# Side-chain swaps in a minibinder for a pentapeptide repeat protein

The target is a pentapeptide repeat-containing protein from Sphingomonas sp. ID1715.

Target sequence: MALALGGKAARDEWSASRQGWITNGEPRVELESLAFSGEDLRGFDFSRCRFNHCEFKSCDLRDVDFSQSIFRDCDLSGSNIKGASFYLADLAHDKNVLVGLRFDQTTNMELN

Starting binder: NPPSINDLSPGDRAIISDLVEQAKAAIFEAAKGDFSLIMRLFKKAYRIRDRGDIEGMRRHLAEVRALI

In silico complex, binder last:
Amino acid sequence: MALALGGKAARDEWSASRQGWITNGEPRVELESLAFSGEDLRGFDFSRCRFNHCEFKSCDLRDVDFSQSIFRDCDLSGSNIKGASFYLADLAHDKNVLVGLRFDQTTNMELN
Amino acid sequence: NPPSINDLSPGDRAIISDLVEQAKAAIFEAAKGDFSLIMRLFKKAYRIRDRGDIEGMRRHLAEVRALI
């Protein structure tokens, strides 16, 4: 499964792949040690993922769907999360780095 | 049996939903960009909502507003 990084074309390709996984009943996609830092990931469907040791440093994460995702030892520092959804997401892992985030009332903070 | 928002009348569910919306706005104003505080205040608000605890929500909202 190819993880597309950055841009509209990459987003569309990733979203199509996600639909196939959801249809096959995949509970969560495991994403290990990926570095997205500095990327434009706006609108990506990252719902129901488990991120282990991933970097989202200084990313544009506006309108990203992180709902029901689990973050373990991830660095989101400096990213823009306006409009992103963390609905039932788990950010509580103590090694997550969540400093310098740009957020507002459009960010869904109904965490798990 | 533990208390739940599902035990509330439709009128009381409307009341607690309105209080939650007020709490959301107050949390963003009070936290002043502190994401850890945002997470803590939102988690508490939603736990109170899920219990159906209207008076607990009023108290939480007052506490958040006092931080402004």

Every structure and effect on binding described here is a computer prediction, not a measurement.

## 1. Asp34 to Phe, Met39 to Trp and Tyr46 to Asn

Together, these binder swaps are predicted to diminish binding sharply. Originally, loop residue Asp34 grazes the target's Phe103, while in helix 2, Met39 rests against the target's Leu91, Leu98 and Leu111, and Tyr46 against its Glu110. The variant cannot be placed reliably on the target. Crowding by tryptophan or the shorter reach of asparagine could contribute, but no single swap can be blamed.

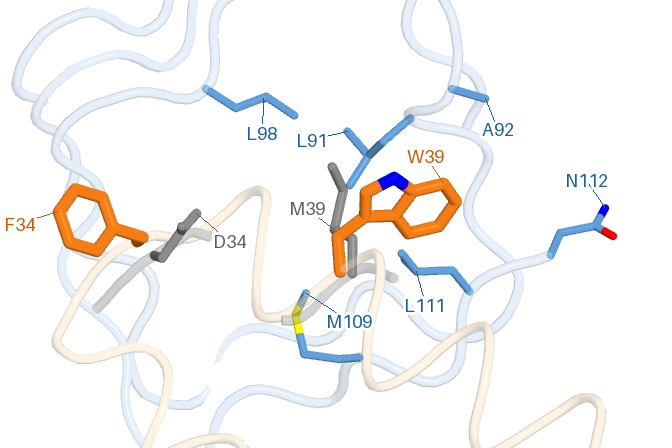
Met39 to Trp and Asp34 to Phe, with old side chains gray, new ones orange, and target residues, including Leu91, Leu98 and Leu111, blue. Throughout, dashed lines are the polar contacts of just the one model drawn; a bond that most other predictions lack is treated as absent in the text.

## 2. Phe28 to Tyr

This swap in helix 1 is computed to be unfavorable. Phe28 lies against the target's Phe103, Asp104 and Gln105, whereas the tyrosine variant has no dependable binding position. The added hydroxyl may lack room or a hydrogen-bonding partner.

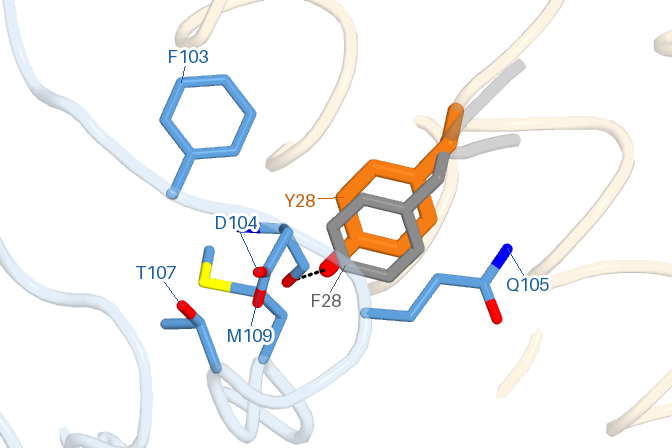
Phe28 to Tyr, near target Phe103, Asp104 and Gln105.

## 3. Ser36 to Gln

Glutamine here is predicted to boost binding, and this variant becomes the best design so far. Ser36, in helix 2, makes no lasting target contact, while Gln36 just reaches the target's Leu98. That light touch may help, as may glutamine's greater tendency to form helices.

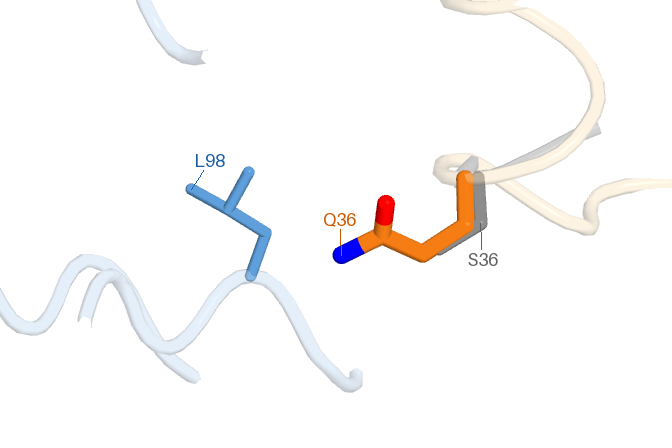
Ser36 to Gln, beside target Leu98.

## 4. Tyr46 to His

The histidine variant is computed to be unfavorable relative to the best design so far. Tyr46 leans on the target's Glu110, but with His46 the arrangement of the complex is uncertain. The smaller ring may cover the glutamate less well.

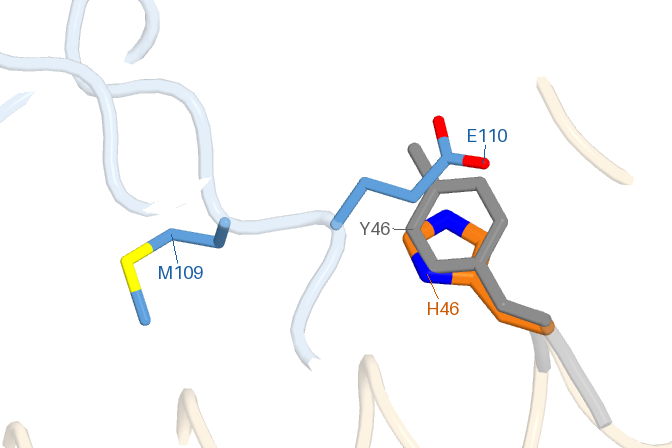
Tyr46 to His, near target Met109 and Glu110.

## 5. Phe35 to Met

A large loss of binding is predicted for this swap. Phe35, in helix 2, nestles among the target's Ile81, Leu91, Leu98, Leu101, Phe103 and Met109, and methionine leaves no trustworthy model of the complex. Although also hydrophobic, a flexible chain probably fills this pocket less well than a flat, rigid ring.

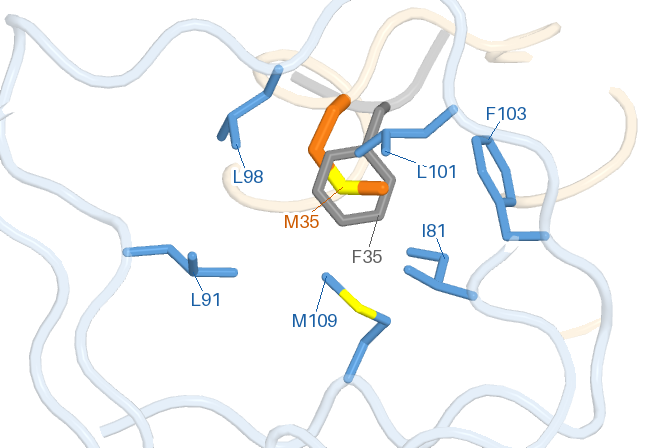
Phe35 to Met, among target Ile81, Leu91, Leu98, Leu101, Phe103 and Met109.

## 6. Phe42 to Ala

Predicted binding is essentially unchanged, and Phe42 stays. Its ring, in helix 2, presses on the target's Met109, which alanine only brushes. Losing so much side chain at no clear cost suggests that this contact contributes little.

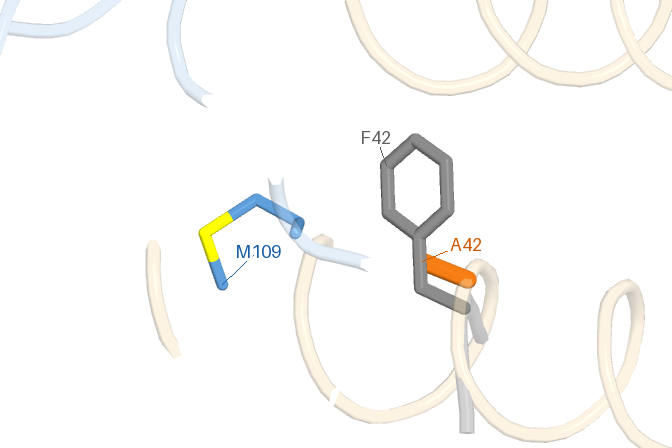
Phe42 to Ala, beside target Met109.

## 7. Phe35 to Tyr

Tyrosine is computed to be highly unfavorable. Phe35 sits in the target's hydrophobic pocket, but the Tyr35 variant finds no convincing fit. The hydroxyl lengthens the side chain and would probably be buried away from water, without a polar partner to compensate.

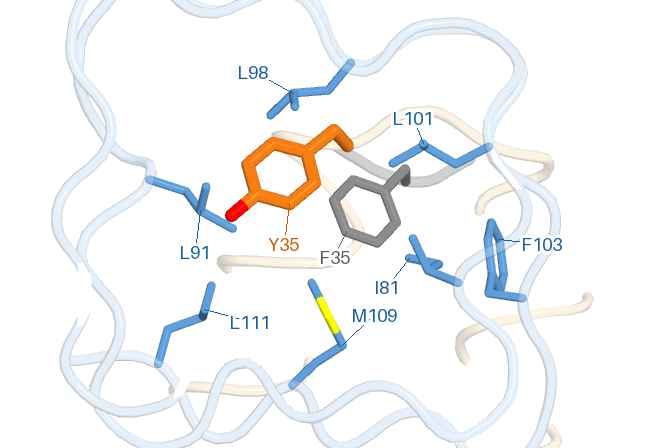
Phe35 to Tyr, with target residues including Ile81, Leu91, Leu101 and Phe103.

## 8. Gly33 to Asp

This swap is predicted to boost binding and joins Gln36 in the best design so far. Glycine and aspartate both skim the target's Phe103 from a binder loop, so the contacts do not explain the gain. Aspartate might make the loop before helix 2 less flexible.

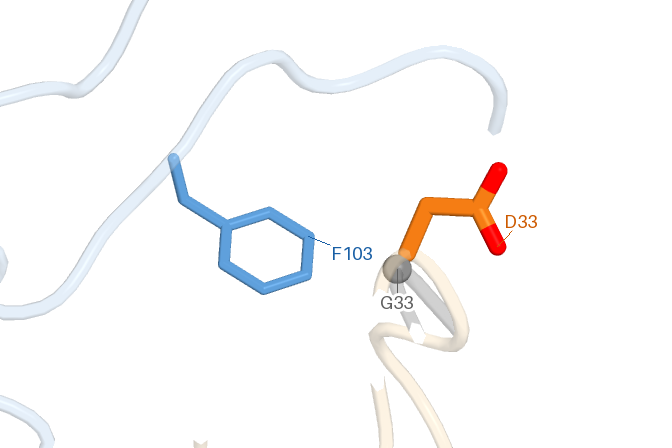
Gly33 to Asp, near target Phe103.

## 9. Asn6 to Asp

The computed effect is neutral, so Asn6 is retained. The swap adds a negative charge to a loop near the binder's N-terminus, where neither side chain holds a contact with the target.

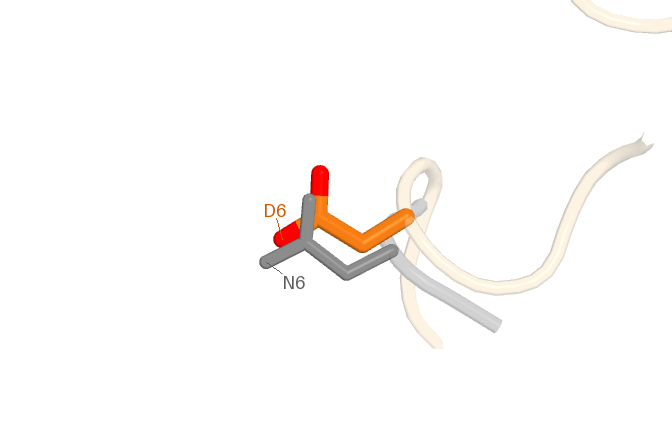
Asn6 to Asp, with no target residue close enough to show.

## 10. Ile38 to Ala

Alanine is computed to be favorable and is carried forward. Ile38, in helix 2, contacts the target's Phe103 and Met109. Ala38 keeps only Phe103, while the binder's Phe28 now reaches Met109. Trimming the branched side chain may let that ring settle closer, and alanine also suits a helix well.

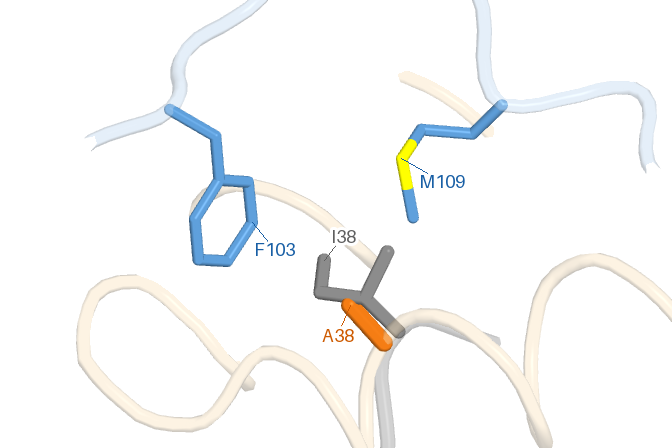
Ile38 to Ala, against target Phe103 and Met109.

## 11. Arg40 to Lys

Lysine leaves predicted binding about where it was, and the design keeps Arg40. Both are positively charged, and neither engages the target consistently from this spot on helix 2.

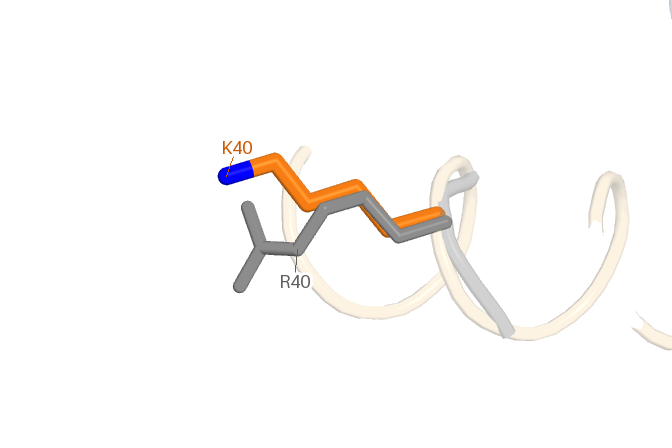
Arg40 to Lys, with no target residue near enough to draw.

## 12. Phe35 to Trp

This swap is predicted to diminish binding greatly. Trp35 keeps phenylalanine's partners and adds the target's Phe86, while the binder's Ala38 picks up Met109. However, the binder's Met39 loses the target's Leu91 and Leu98. The larger ring seems to disturb neighboring packing, so reaching more of the pocket need not mean fitting it better.

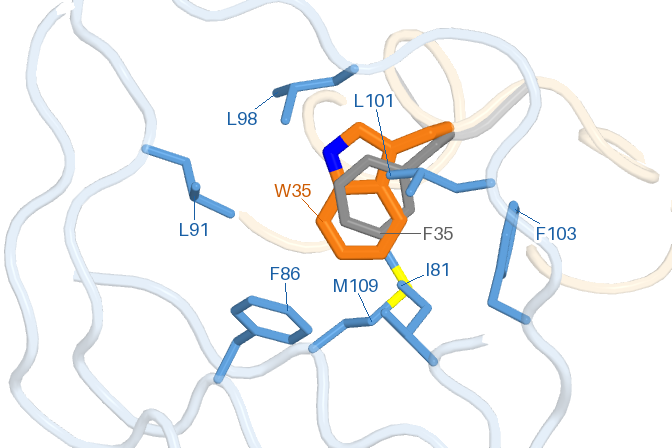
Phe35 to Trp, with target residues including Phe86, Leu91, Leu98 and Phe103.

## 13. Phe28 to Ile, Phe35 to Tyr and Phe42 to Ile

The combination is computed to be strongly unfavorable. Beforehand, all three rings touch the target's Met109, with Phe28 also covering Phe103 to Gln105 and Phe35 filling the pocket. Afterward, the binder's placement is unresolved. Tyr35 was very costly alone and could account for this, leaving the effect of either isoleucine unknown.

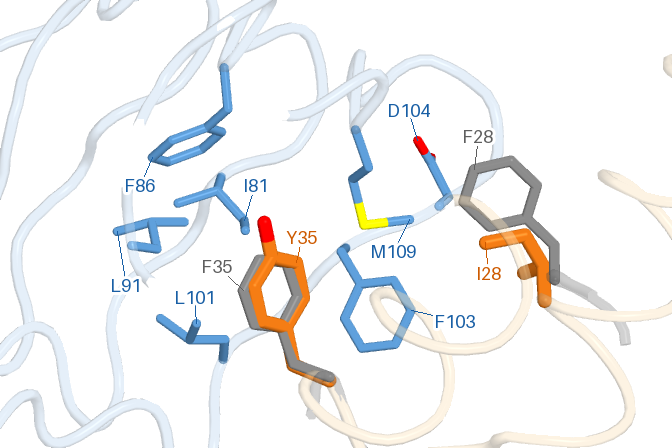
Phe35 to Tyr and Phe28 to Ile, with target residues including Ile81, Leu91, Phe103 and Asp104.

## 14. Tyr46 to Met

Methionine is predicted to diminish binding. Like tyrosine, it lies against the target's Glu110. The binder's Lys24 also gains a salt bridge to Glu110, and its Ala38 reaches the target's Met109, so the contacts alone do not explain the loss. Taken with the histidine variant, this suggests that tyrosine's broad ring or its hydroxyl matters.

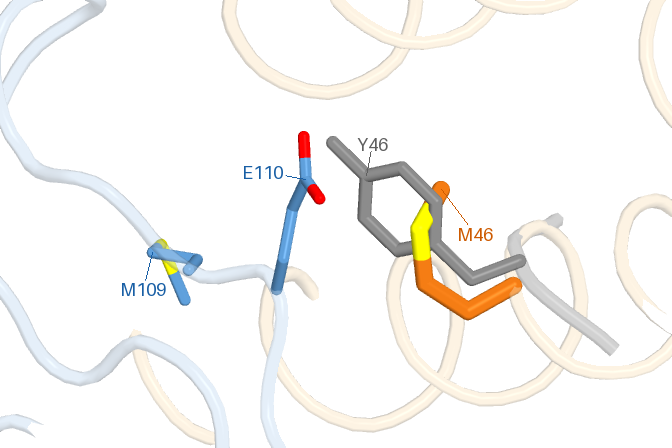
Tyr46 to Met, beside target Met109 and Glu110.

## 15. Ile16 to Leu, Ala45 to Leu and Arg59 to Glu

These swaps are together predicted to boost binding, and all enter the best design so far. They lie in helices 1, 2 and 3, respectively, and none has a persistent target contact before or after. The benefit may come through the binder's own packing or charge, and cannot be assigned to one swap.

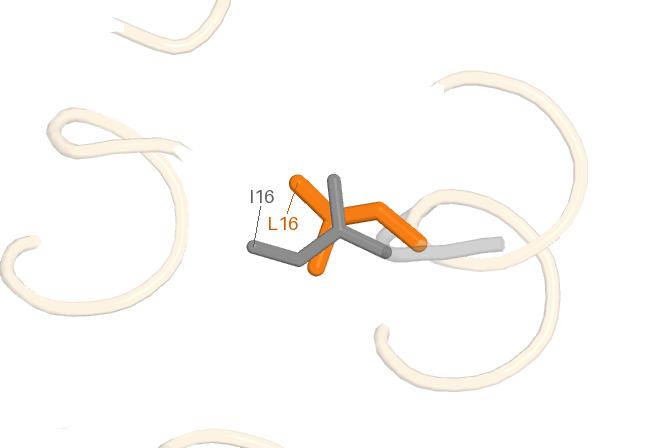
Ile16 to Leu, with no target residue close enough to appear.

## 16. Phe35 to Leu

Leucine is computed to be very unfavorable, so Phe35 remains. Leu35 still meets the target's Ile81, Leu101, Phe103 and Met109, but loses Leu91 and Leu98. The smaller side chain apparently leaves part of the pocket empty.

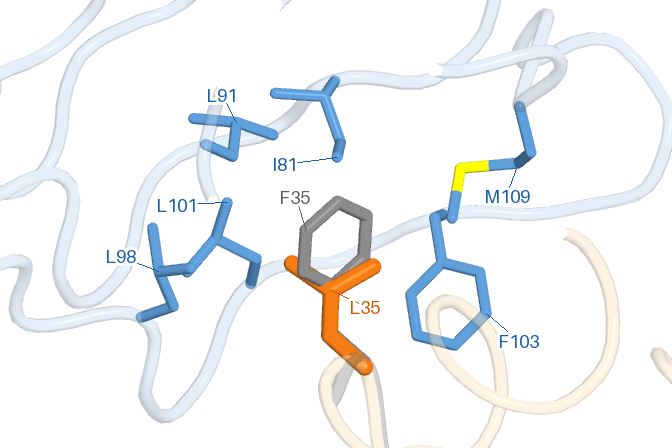
Phe35 to Leu, among target Ile81, Leu91, Leu98, Leu101, Phe103 and Met109.

## The final design

The best design overall is variant 15, which carries Leu16, Asp33, Gln36, Ala38, Leu45 and Glu59. It is predicted to bind far better than the starting design, with a confidently modelled interface.

Final binder: NPPSINDLSPGDRAILSDLVEQAKAAIFEAAKDDFQLAMRLFKKLYRIRDRGDIEGMREHLAEVRALI

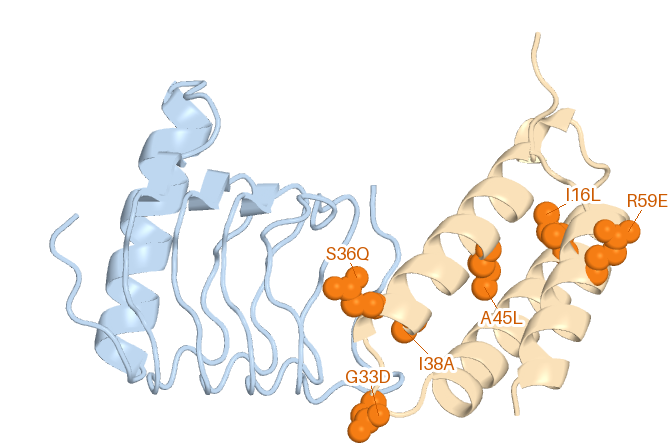
The final complex, with the target pale blue, the binder pale orange and side chains that differ from the start as orange spheres.

## What this target wants

The predictions favor a mostly hydrophobic face set against the target's loops. Above all, they favor phenylalanine at binder position 35, in the pocket formed by the target's Ile81, Leu91, Leu98, Leu101, Phe103 and Met109. Smaller, more flexible, bulkier and more polar replacements all fare much worse.

Around it, the predictions prefer the binder's Phe28 to tyrosine against the target's Phe103 to Gln105, a small alanine to isoleucine at position 38, and Tyr46 to histidine or methionine against the target's Glu110. The binder's Met39 covers the target's leucines and its Arg49 forms a salt bridge with Glu110, though neither is tested alone. Position 42 tolerates losing its ring.

The binder's Gln36 and Asp33 help at the rim, and the combined swaps at positions 16, 45 and 59 help without steady target contact. Overall, the predictions favor keeping Phe28, Phe35 and Tyr46, avoiding a hydroxyl on either of those phenylalanines or extra bulk in the pocket, and refining the positions around them.